Client: Which surface of the target, bacterial large ribosomal subunit protein uL6, does this 71-residue minibinder cover?

The target is: MSRIGKQLIKIPEGVEVKINDSVITIKGPKGELNQKIIPGFKIELKDGKISVVPIKKSKNTRSLWGLMRSLISNMTKGTVDGFEKKLEIEGVGYRASVSGDKLILNLGFSHPIEIEAPKGIEFRVDKNIITVSGIDKQLVGQIAADIRAKRKPEPYKGKGIRYFGEVIKRKAGKKAVAAG

The starting binder is: DEEADEPANALADLLNELAPDMSEKAVEELMDFLLGVLRSQAKYQDRYHFLIKEGDKYVFRMMTEEELEAQ

Predicted structure:
């Protein structure tokens, strides 16, 4: 009861789970995700719950177990609620917009940056807030990180693209000159 | 943070355990899968890791700024 209960993941209402060999498929109201199972584990379904069971003990079993459980948990949440990541664009003349399936970024380069939304990803822009959304947490996170990488926050003025709510450490180099 | 790299090391160890018995294509697919697992963790969302082969072993490491800009 104690150990098994700690390993169980509840299947949310409206979610269907199938396991075929090395692949778990989770289908919910917002869509369907397929995921390979980390080698060394199997997935069992019992009483509306998902259990991650190690097949083979190794020095890394504990760490890999946590990762596999996190993957499955993210799949159930994503197919029900979805995931989103918000970014904030800062800087004079910097702007973002959406054109069809593309995110258009004007970041002070000689040309705008265009990023096509992969399947399952939606871009929205509201003023200086860029929202990346989808059911696949990994893909949402990857696309958000890629957008931020186009112009990371500058340490002196904080210009660039940051995650919403991210605290930017600034260097005080120019303040000493101004005081002179 | 010492625990920030534990998942990456565990995934690299798993890859190195399995890779000798796998085709090059199968290793690439496993690499991509394990990178996806790593990037699903909040600690790694704004970090770019890629797998490189150092001698006979695979290692996950963060991209340098030069490597990132070359993309």
């Amino acid at each position: 009861m104690s150990r098994i209960g700690k390993q169980l993941i509840k299947i949310p209402e409206g979610v269907e789970v199938k396991i075929n060999d090395s692949v778990i498929t989770i289908k919910g109201p917002k869509g369907e995700l397929n995921q390979k199972i980390i080698p060394g584990f199997k997935i069992e379904l019992k009483d509306g719950k998902i259990s991650v069971v190690p097949i083979k003990k190794s020095k890394n079993t504990r760490s890999l177990w946590g990762l596999m459980r996190s993957l499955i948990s993210n799949m159930t949440k994503g197919t029900v609620d979805g995931f989103e990541k918000k970014l904030e664009i800062e800087g004079v003349g910097y702007r973002a917009s959406v054109s069809g399936d593309k995110l258009i970024l004007n970041l002070g380069f000689s040309h705008p940056i265009e990023i096509e939304a992969p399947k399952g990803i939606e871009f929205r822009v509201d003023k200086n807030i860029i929202t990346v959304s989808g059911i696949d947490k990994q893909l949402v996170g990857q696309i958000a990180a890629d957008i931020r990488a186009k112009r990371k926050p500058e340490p002196y003025k904080g210009k660039g693209i940051r995650y919403f709510g991210e605290v930017i450490k600034r260097k005080a180099g120019k303040k000493a000159v101004a005081a002179g | 943070d010492e625990e920030a790299d534990e998942p990456a090391n565990a995934l690299a160890d798993l890859l190195n355990e399995l890779a000798p018995d796998m085709s090059e294509k199968a290793v690439e697919e496993l690499m991509d899968f394990l990178l996806g697992v790593l990037r699903s963790q909040a600690k790694y969302q704004d970090r770019y890791h890629f797998l490189i082969k150092e001698g006979d072993k695979y290692v996950f490491r963060m991209m340098t700024e030069e490597e990132l800009e070359a993309q």

Consultant: Two binder helices cover a hydrophobic patch formed by target Ile38, Pro39, Leu64, Leu67 and Leu71, while a binder loop reaches target Ala145 and Tyr163. All structures and outcomes here are computed predictions, plausible but unverified by measurement.

Client: In the first trial, binder Asp13 starts with a salt bridge to target Lys59 and a hydrogen bond to target Asn60; binder Leu35 has no steady contact. Would Asp13Glu/Leu35Gly tighten or loosen the grip?

Consultant: Loosen it, by prediction. The variant cannot be placed reliably, so its contacts are unknown. Glutamate may overreach, or glycine may destabilize the second helix.

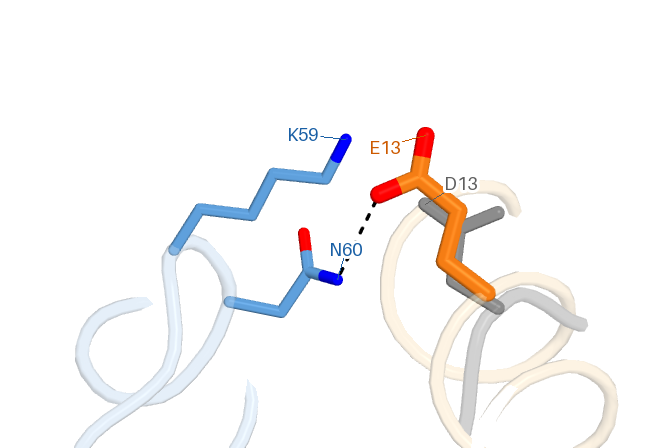
Asp13Glu beside target Lys59 and Asn60, with the old side chain gray, the new one orange and target residues blue. Here and below, any dashes link polar atoms that lie close in one sampled model; a bond that most other predictions lack is treated as absent in the text.

Client: Judge Asp13Ser/Leu14Ala/Ser40Ala. Besides that aspartate, it replaces Leu14, which rests on target Pro39 and Leu64, and Ser40, which grazes target Leu71, Asn74 and Lys137. Does binding drop?

Consultant: Yes, predicted binding drops, again without a dependable pose. Removing a charge and a hydrophobic side chain together may unseat the first helix.

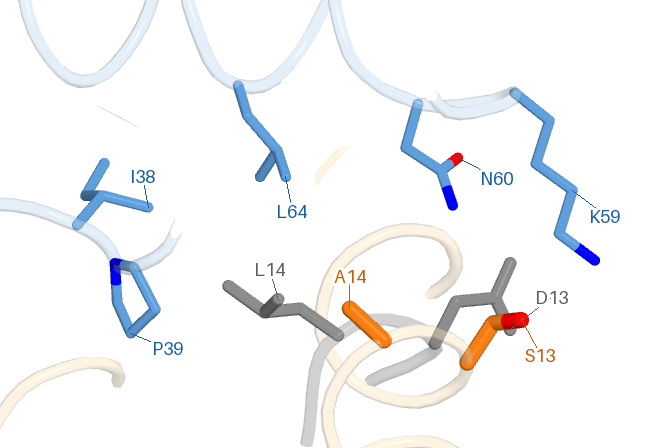
Leu14Ala and Asp13Ser, laid onto the earlier pose, with target Ile38, Pro39, Lys59, Asn60 and Leu64.

Client: Asp13Ala/Leu14Met/Phe33Met changes two of those positions plus Phe33, which lies along target Lys36, Ile37 and Ile38. Does it lose affinity?

Consultant: Yes, computed affinity is lost, and the placement is uncertain. All three variants so far replace binder Asp13, which suggests it matters, though none isolates it.

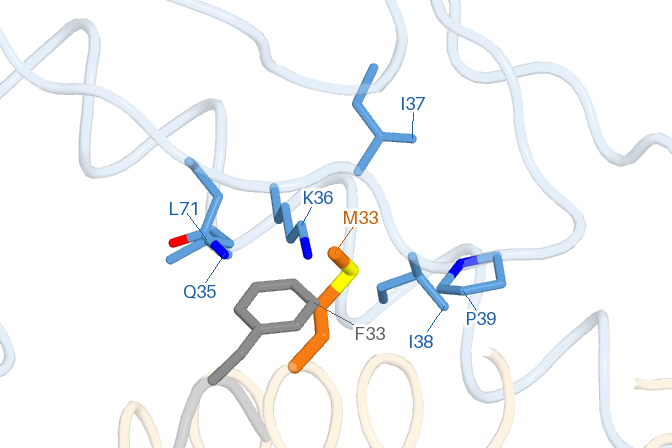
Phe33Met with target Lys36, Ile37, Ile38 and Pro39.

Client: Neither binder Leu34, in the second helix, nor Ile52, in a strand, steadily touches the target. Is binding diminished in Leu34Phe/Ile52Val?

Consultant: No; it is predicted to be enhanced, and this becomes the working design, the baseline for what follows. The pose shifts and Phe34 meets target Pro39, while Val52 makes no steady contact. Aromatic rings pack well against proline, a plausible reason, although the valine may contribute.

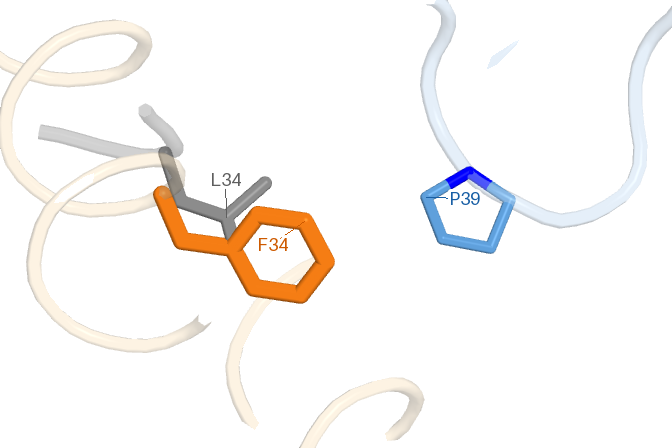
Leu34Phe beside target Pro39.

Client: Binder Phe34 now sits on target Pro39, and Ser40 against target Gln138. Would Phe34Tyr/Ser40Gln tighten or loosen the grip?

Consultant: Loosen it greatly, in the model, which finds no trustworthy pose. The added hydroxyl or the longer glutamine may not fit.

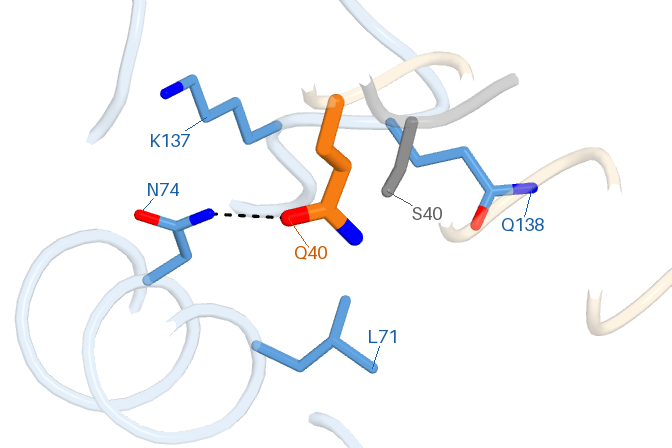
Ser40Gln among target Leu71, Asn74, Lys137 and Gln138.

Client: Judge Ser40Val/Gln41Arg, replacing that serine and a glutamine lying against target Leu67. Does binding drop?

Consultant: Yes, predicted binding drops sharply. Both positions keep their partners and binder Leu30 gains target Pro39, but the pose shifts. The contacts don't explain the loss; perhaps branched valine suits the helix poorly.

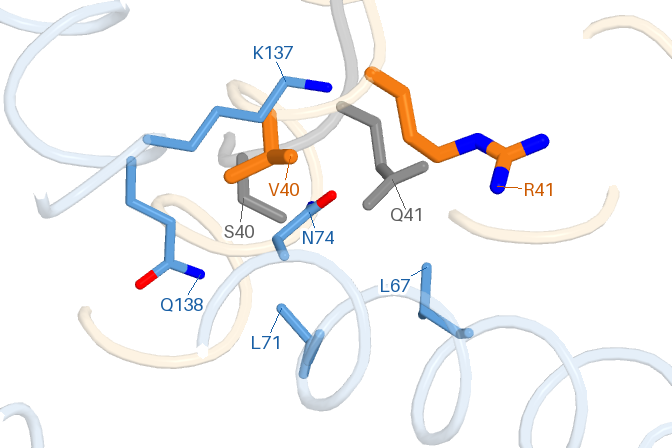
Ser40Val and Gln41Arg with target Leu67, Leu71 and Gln138.

Client: Binder Pro7, in the first helix, brushes target Ser63 and Leu67, while binder Met31 and Leu35 lack steady contacts. Does Pro7Arg/Met31Ala/Leu35Glu lose affinity?

Consultant: No, it gains predicted affinity, and all three substitutions join the working design. Arg7 hydrogen-bonds to the backbone of target Gly66 and lies along target Leu67; the other two remain unengaged. Arginine's long stem and polar tip may suit this spot, outweighing the packing lost between binder Glu6 and target Ser63, and binder Leu14 and target Leu64.

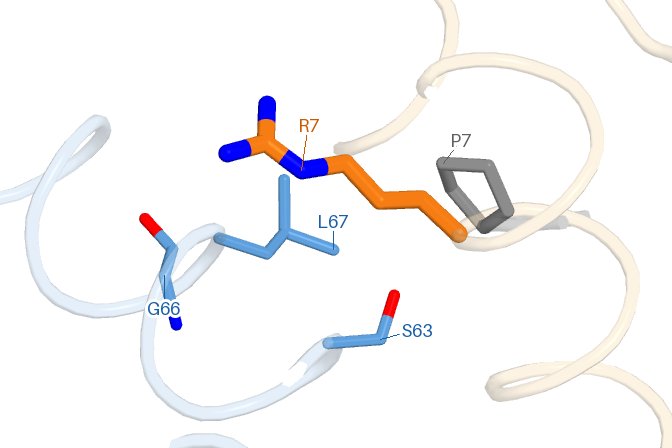
Pro7Arg with target Ser63, Gly66 and Leu67.

Client: Binder Leu18 touches target Pro39, and Val37 covers target Leu67 and Leu71. Is binding diminished in Leu18Glu/Val37Ala?

Consultant: Yes, greatly diminished, by prediction. Glu18 only skims target Lys56, and Ala37 retains just target Leu71. Binder Ser40 and Asp46 also lose packing. A charge and a smaller side chain probably leave the hydrophobic patch poorly covered.

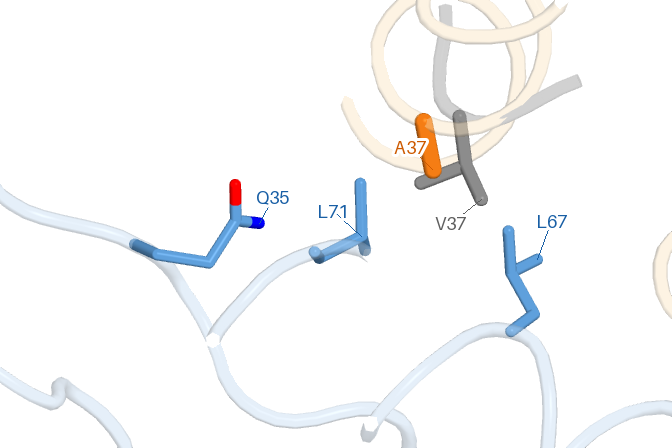
Val37Ala with target Gln35, Leu67 and Leu71.

Client: In the binder loop, Lys43 makes a backbone hydrogen bond with target Lys85; binder Leu51, in the strand, has no steady partner. Would Lys43Asp/Leu51Phe tighten or loosen the grip?

Consultant: Loosen it considerably, as modelled. Neither new residue holds the target. Binder Arg47 gains target Gln142 and Asp146, but binder Gln41, Tyr44 and Asp46 lose their respective links to target Ser70, Tyr163 and Arg148. The loop may be rearranging unfavorably.

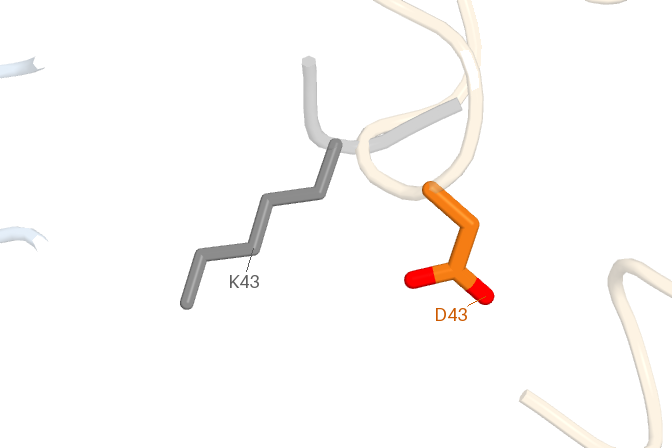
Lys43Asp, with no target residue near enough to draw.

Client: Judge Asp21Lys/Glu28Lys, in the turn between the helices and in the second helix. Neither old residue steadily contacts the target. Does binding drop?

Consultant: No, predicted binding climbs, and both lysines enter the working design. Neither makes a steady contact, so the interface offers no direct explanation. An altered charge balance within the binder is one possibility.

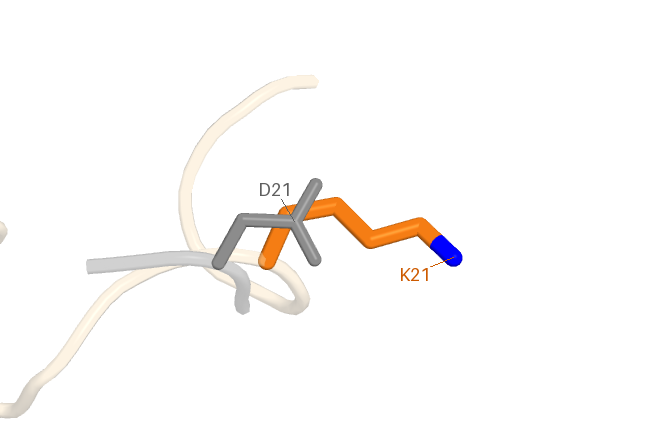
Asp21Lys, with no target residue near enough to draw.

Client: Arg7Pro/Gln45Gly replaces the arginine at target Gly66 and Leu67, and a loop glutamine resting on target Gly141 and Gln142. Does it lose affinity?

Consultant: Yes, modelled affinity is lost. Pro7 keeps target Leu67 without the hydrogen bond, and Gly45 makes only glancing contacts, though binder Glu6 and Arg39 gain packing. That fits a useful role for Arg7, but glycine could also slacken the loop.

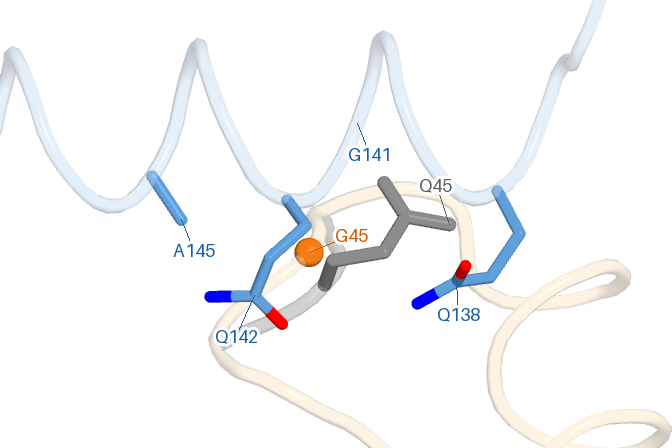
Gln45Gly with target Gln138, Gly141, Gln142 and Ala145.

Client: Binder Glu6 grazes target Ser63, and Arg39 hydrogen-bonds to target Gln142. Is binding diminished in Glu6Asp/Arg39Asn?

Consultant: Yes, predicted binding is much diminished. Asp6 still grazes that serine, while Asn39 merely brushes target Gln138. Binder Lys43, Tyr44 and Asp46 lose contacts too, so arginine's reach may help seat the loop.

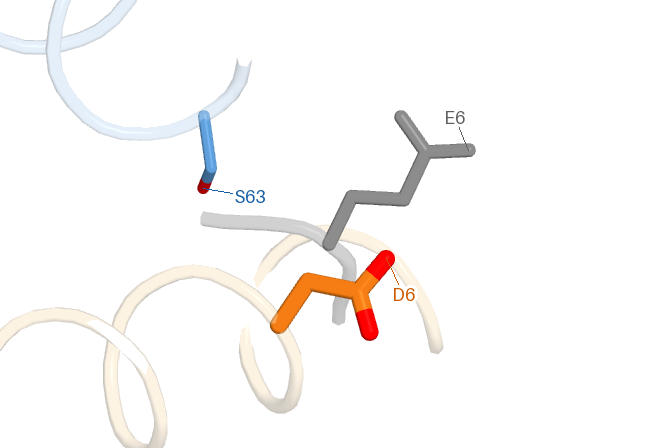
Glu6Asp beside target Ser63.

Client: Binder Glu17 lightly touches target Lys56, and Phe34 rests on target Pro39. Would Glu17Met/Phe34Trp tighten or loosen the grip?

Consultant: Loosen it, the prediction says. Met17 finds no steady partner. Trp34 keeps the proline, but binder Leu18 loses it, Phe33 loses target Ile37, and Asp46 loses target Ala145. The larger ring may crowd its neighbors.

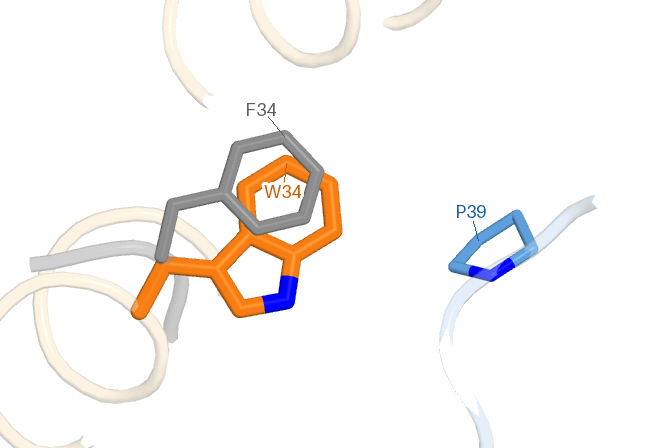
Phe34Trp beside target Pro39.

Client: Judge Arg47Lys/Gln71Met. Binder Arg47 forms a salt bridge with target Glu166, close to the like charge of target Arg148, and the terminal Gln71 skims target Lys152. Does binding drop?

Consultant: Yes, computed binding drops. Neither replacement keeps a steady contact, and binder Asp46 trades target Ala145 and Tyr163 for a salt bridge with target Lys152. Lysine preserves the charge but may lack the reach needed here.

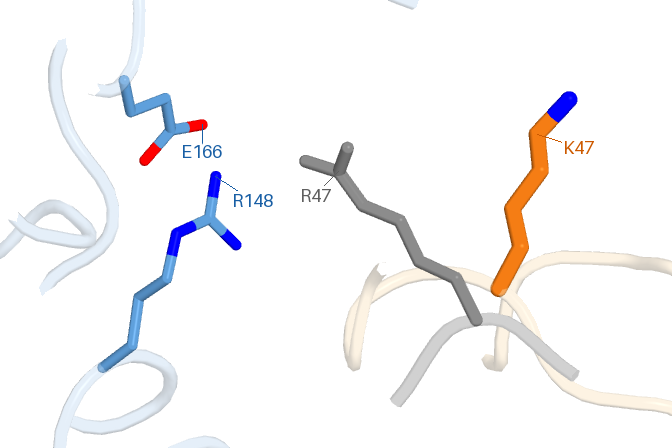
Arg47Lys with target Arg148 and Glu166.

Client: Binder Ala10 nestles against target Asn60 and Leu64, Leu14 against target Pro39, and Tyr44 against target Tyr163. Does Ala10Met/Leu14Tyr/Tyr44Lys lose affinity?

Consultant: Yes, much predicted affinity is lost. Met10 adds target Ser63, Tyr14 reaches target Ile38, Ser58, Leu64 and the Pro39 backbone, and Lys44 makes a backbone hydrogen bond with target Arg148. But the pose shifts, and binder Arg7 and Leu11 lose their packing against the target's leucines. The added bulk may pry the first helix away, and losing the loop's aromatic contact may also hurt.

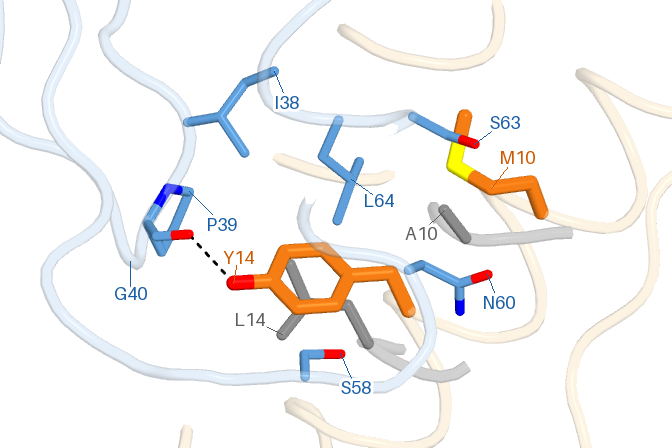
Leu14Tyr and Ala10Met with target Ile38, Pro39, Ser58, Asn60, Ser63 and Leu64.

Client: Gln41Met/Tyr44Gln replaces that same tyrosine and a glutamine that touches target Leu67 and hydrogen-bonds to target Ser70. Is binding diminished?

Consultant: Yes, diminished, as computed. Met41 lies against target Leu67, Ser70 and Leu71 without the hydrogen bond, and Gln44 scarcely reaches target Tyr163. Neighboring binder loop residues lose contacts as well. The extra hydrophobic contact apparently cannot make up for these losses.

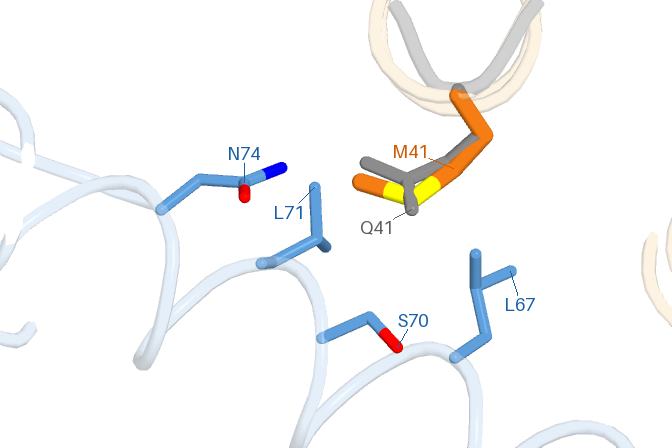
Gln41Met with target Leu67, Ser70, Leu71 and Asn74.

Client: Binder Phe34 covers target Pro39, while Gly36 just brushes target Gln138. Would Phe34Ile/Gly36Lys tighten or loosen the grip?

Consultant: Loosen it markedly, by prediction. Lys36 settles against that glutamine and binder Leu14 regains target Leu64, but Ile34 loses the proline, and binder Phe33 and Gln41 shed contacts. Isoleucine, like the original leucine, seems unable to do a ring's job, though lysine might also displace the helix.

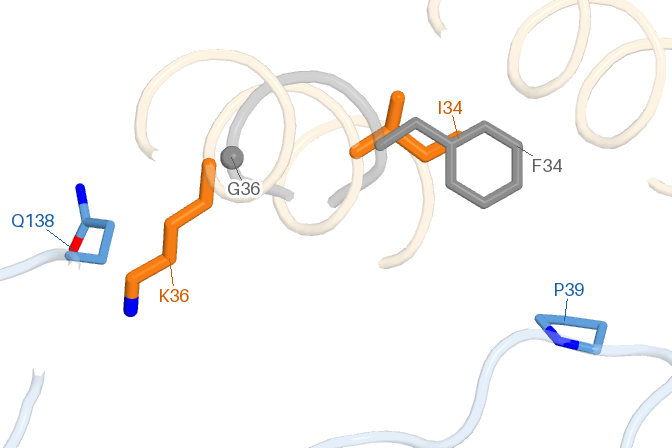
Gly36Lys and Phe34Ile with target Pro39 and Gln138.

Client: Judge Arg7Glu/Phe33Ala. The arginine holds target Gly66 and Leu67, and the phenylalanine spans target Lys36, Ile37 and Ile38. Does binding drop?

Consultant: Yes, expected binding drops steeply. Glu7 only grazes target Ser63 and Leu67, Ala33 has no steady contact, and binder Gln41 loses its bond to target Ser70. Each helix probably loses an anchor, but this trial cannot apportion the cost.

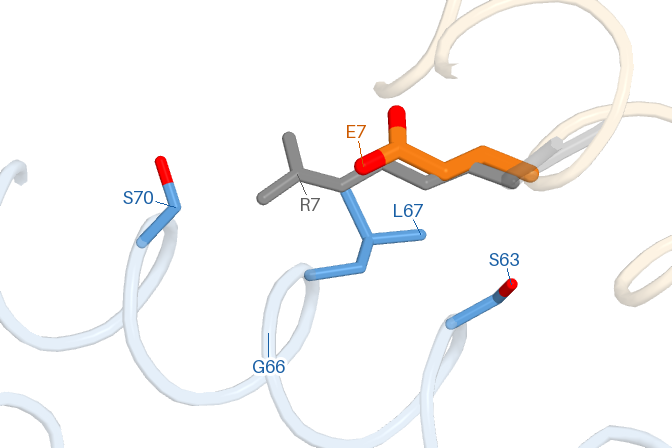
Arg7Glu with target Ser63, Gly66, Leu67 and Ser70.

Client: Which design comes out best overall?

Consultant: The working design carrying Pro7Arg/Asp21Lys/Glu28Lys/Met31Ala/Leu34Phe/Leu35Glu/Ile52Val. It is predicted to bind far better than the start, with a confidently modelled interface.

Its sequence is: DEEADERANALADLLNELAPKMSEKAVKELADFFEGVLRSQAKYQDRYHFLVKEGDKYVFRMMTEEELEAQ

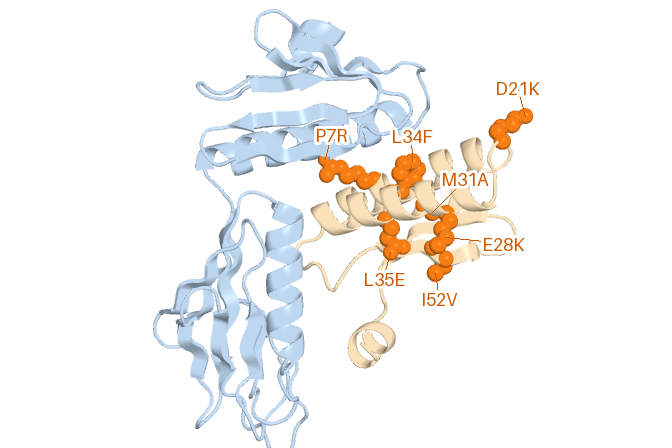
The final complex, with the target pale blue, the binder pale orange and side chains that differ from the start as orange spheres.

Client: What does this target want from a binder?

Consultant: The predictions favor closely fitted hydrophobic cover over target Pro39, Leu64, Leu67 and Leu71. On the binder, that means small Ala10, aliphatic Leu11, Leu14, Leu18 and Val37, and a plain aromatic ring at Phe34, with Phe33 lying along target Lys36 to Ile38.

Around that patch, they favor polar side chains of suitable reach: binder Arg7 to target Gly66, Asp13 to target Lys59 and Asn60, Arg39 to target Gln142, and Gln41 to target Ser70. In the binder loop, they favor keeping Lys43 at target Lys85, Tyr44 on target Tyr163, and salt bridges from Asp46 to target Arg148 and Arg47 to target Glu166. The lysine pair at binder positions 21 and 28 is favored without steady contact.

They disfavor extra bulk at binder positions 10, 14, 36 and 40, smaller side chains at 33 and 37, a negative charge at 18, and tyrosine, tryptophan or isoleucine at 34. Because every trial combines substitutions, each positional preference remains an inference. Overall, they favor keeping both helices and the loop seated together over adding contacts at any one spot.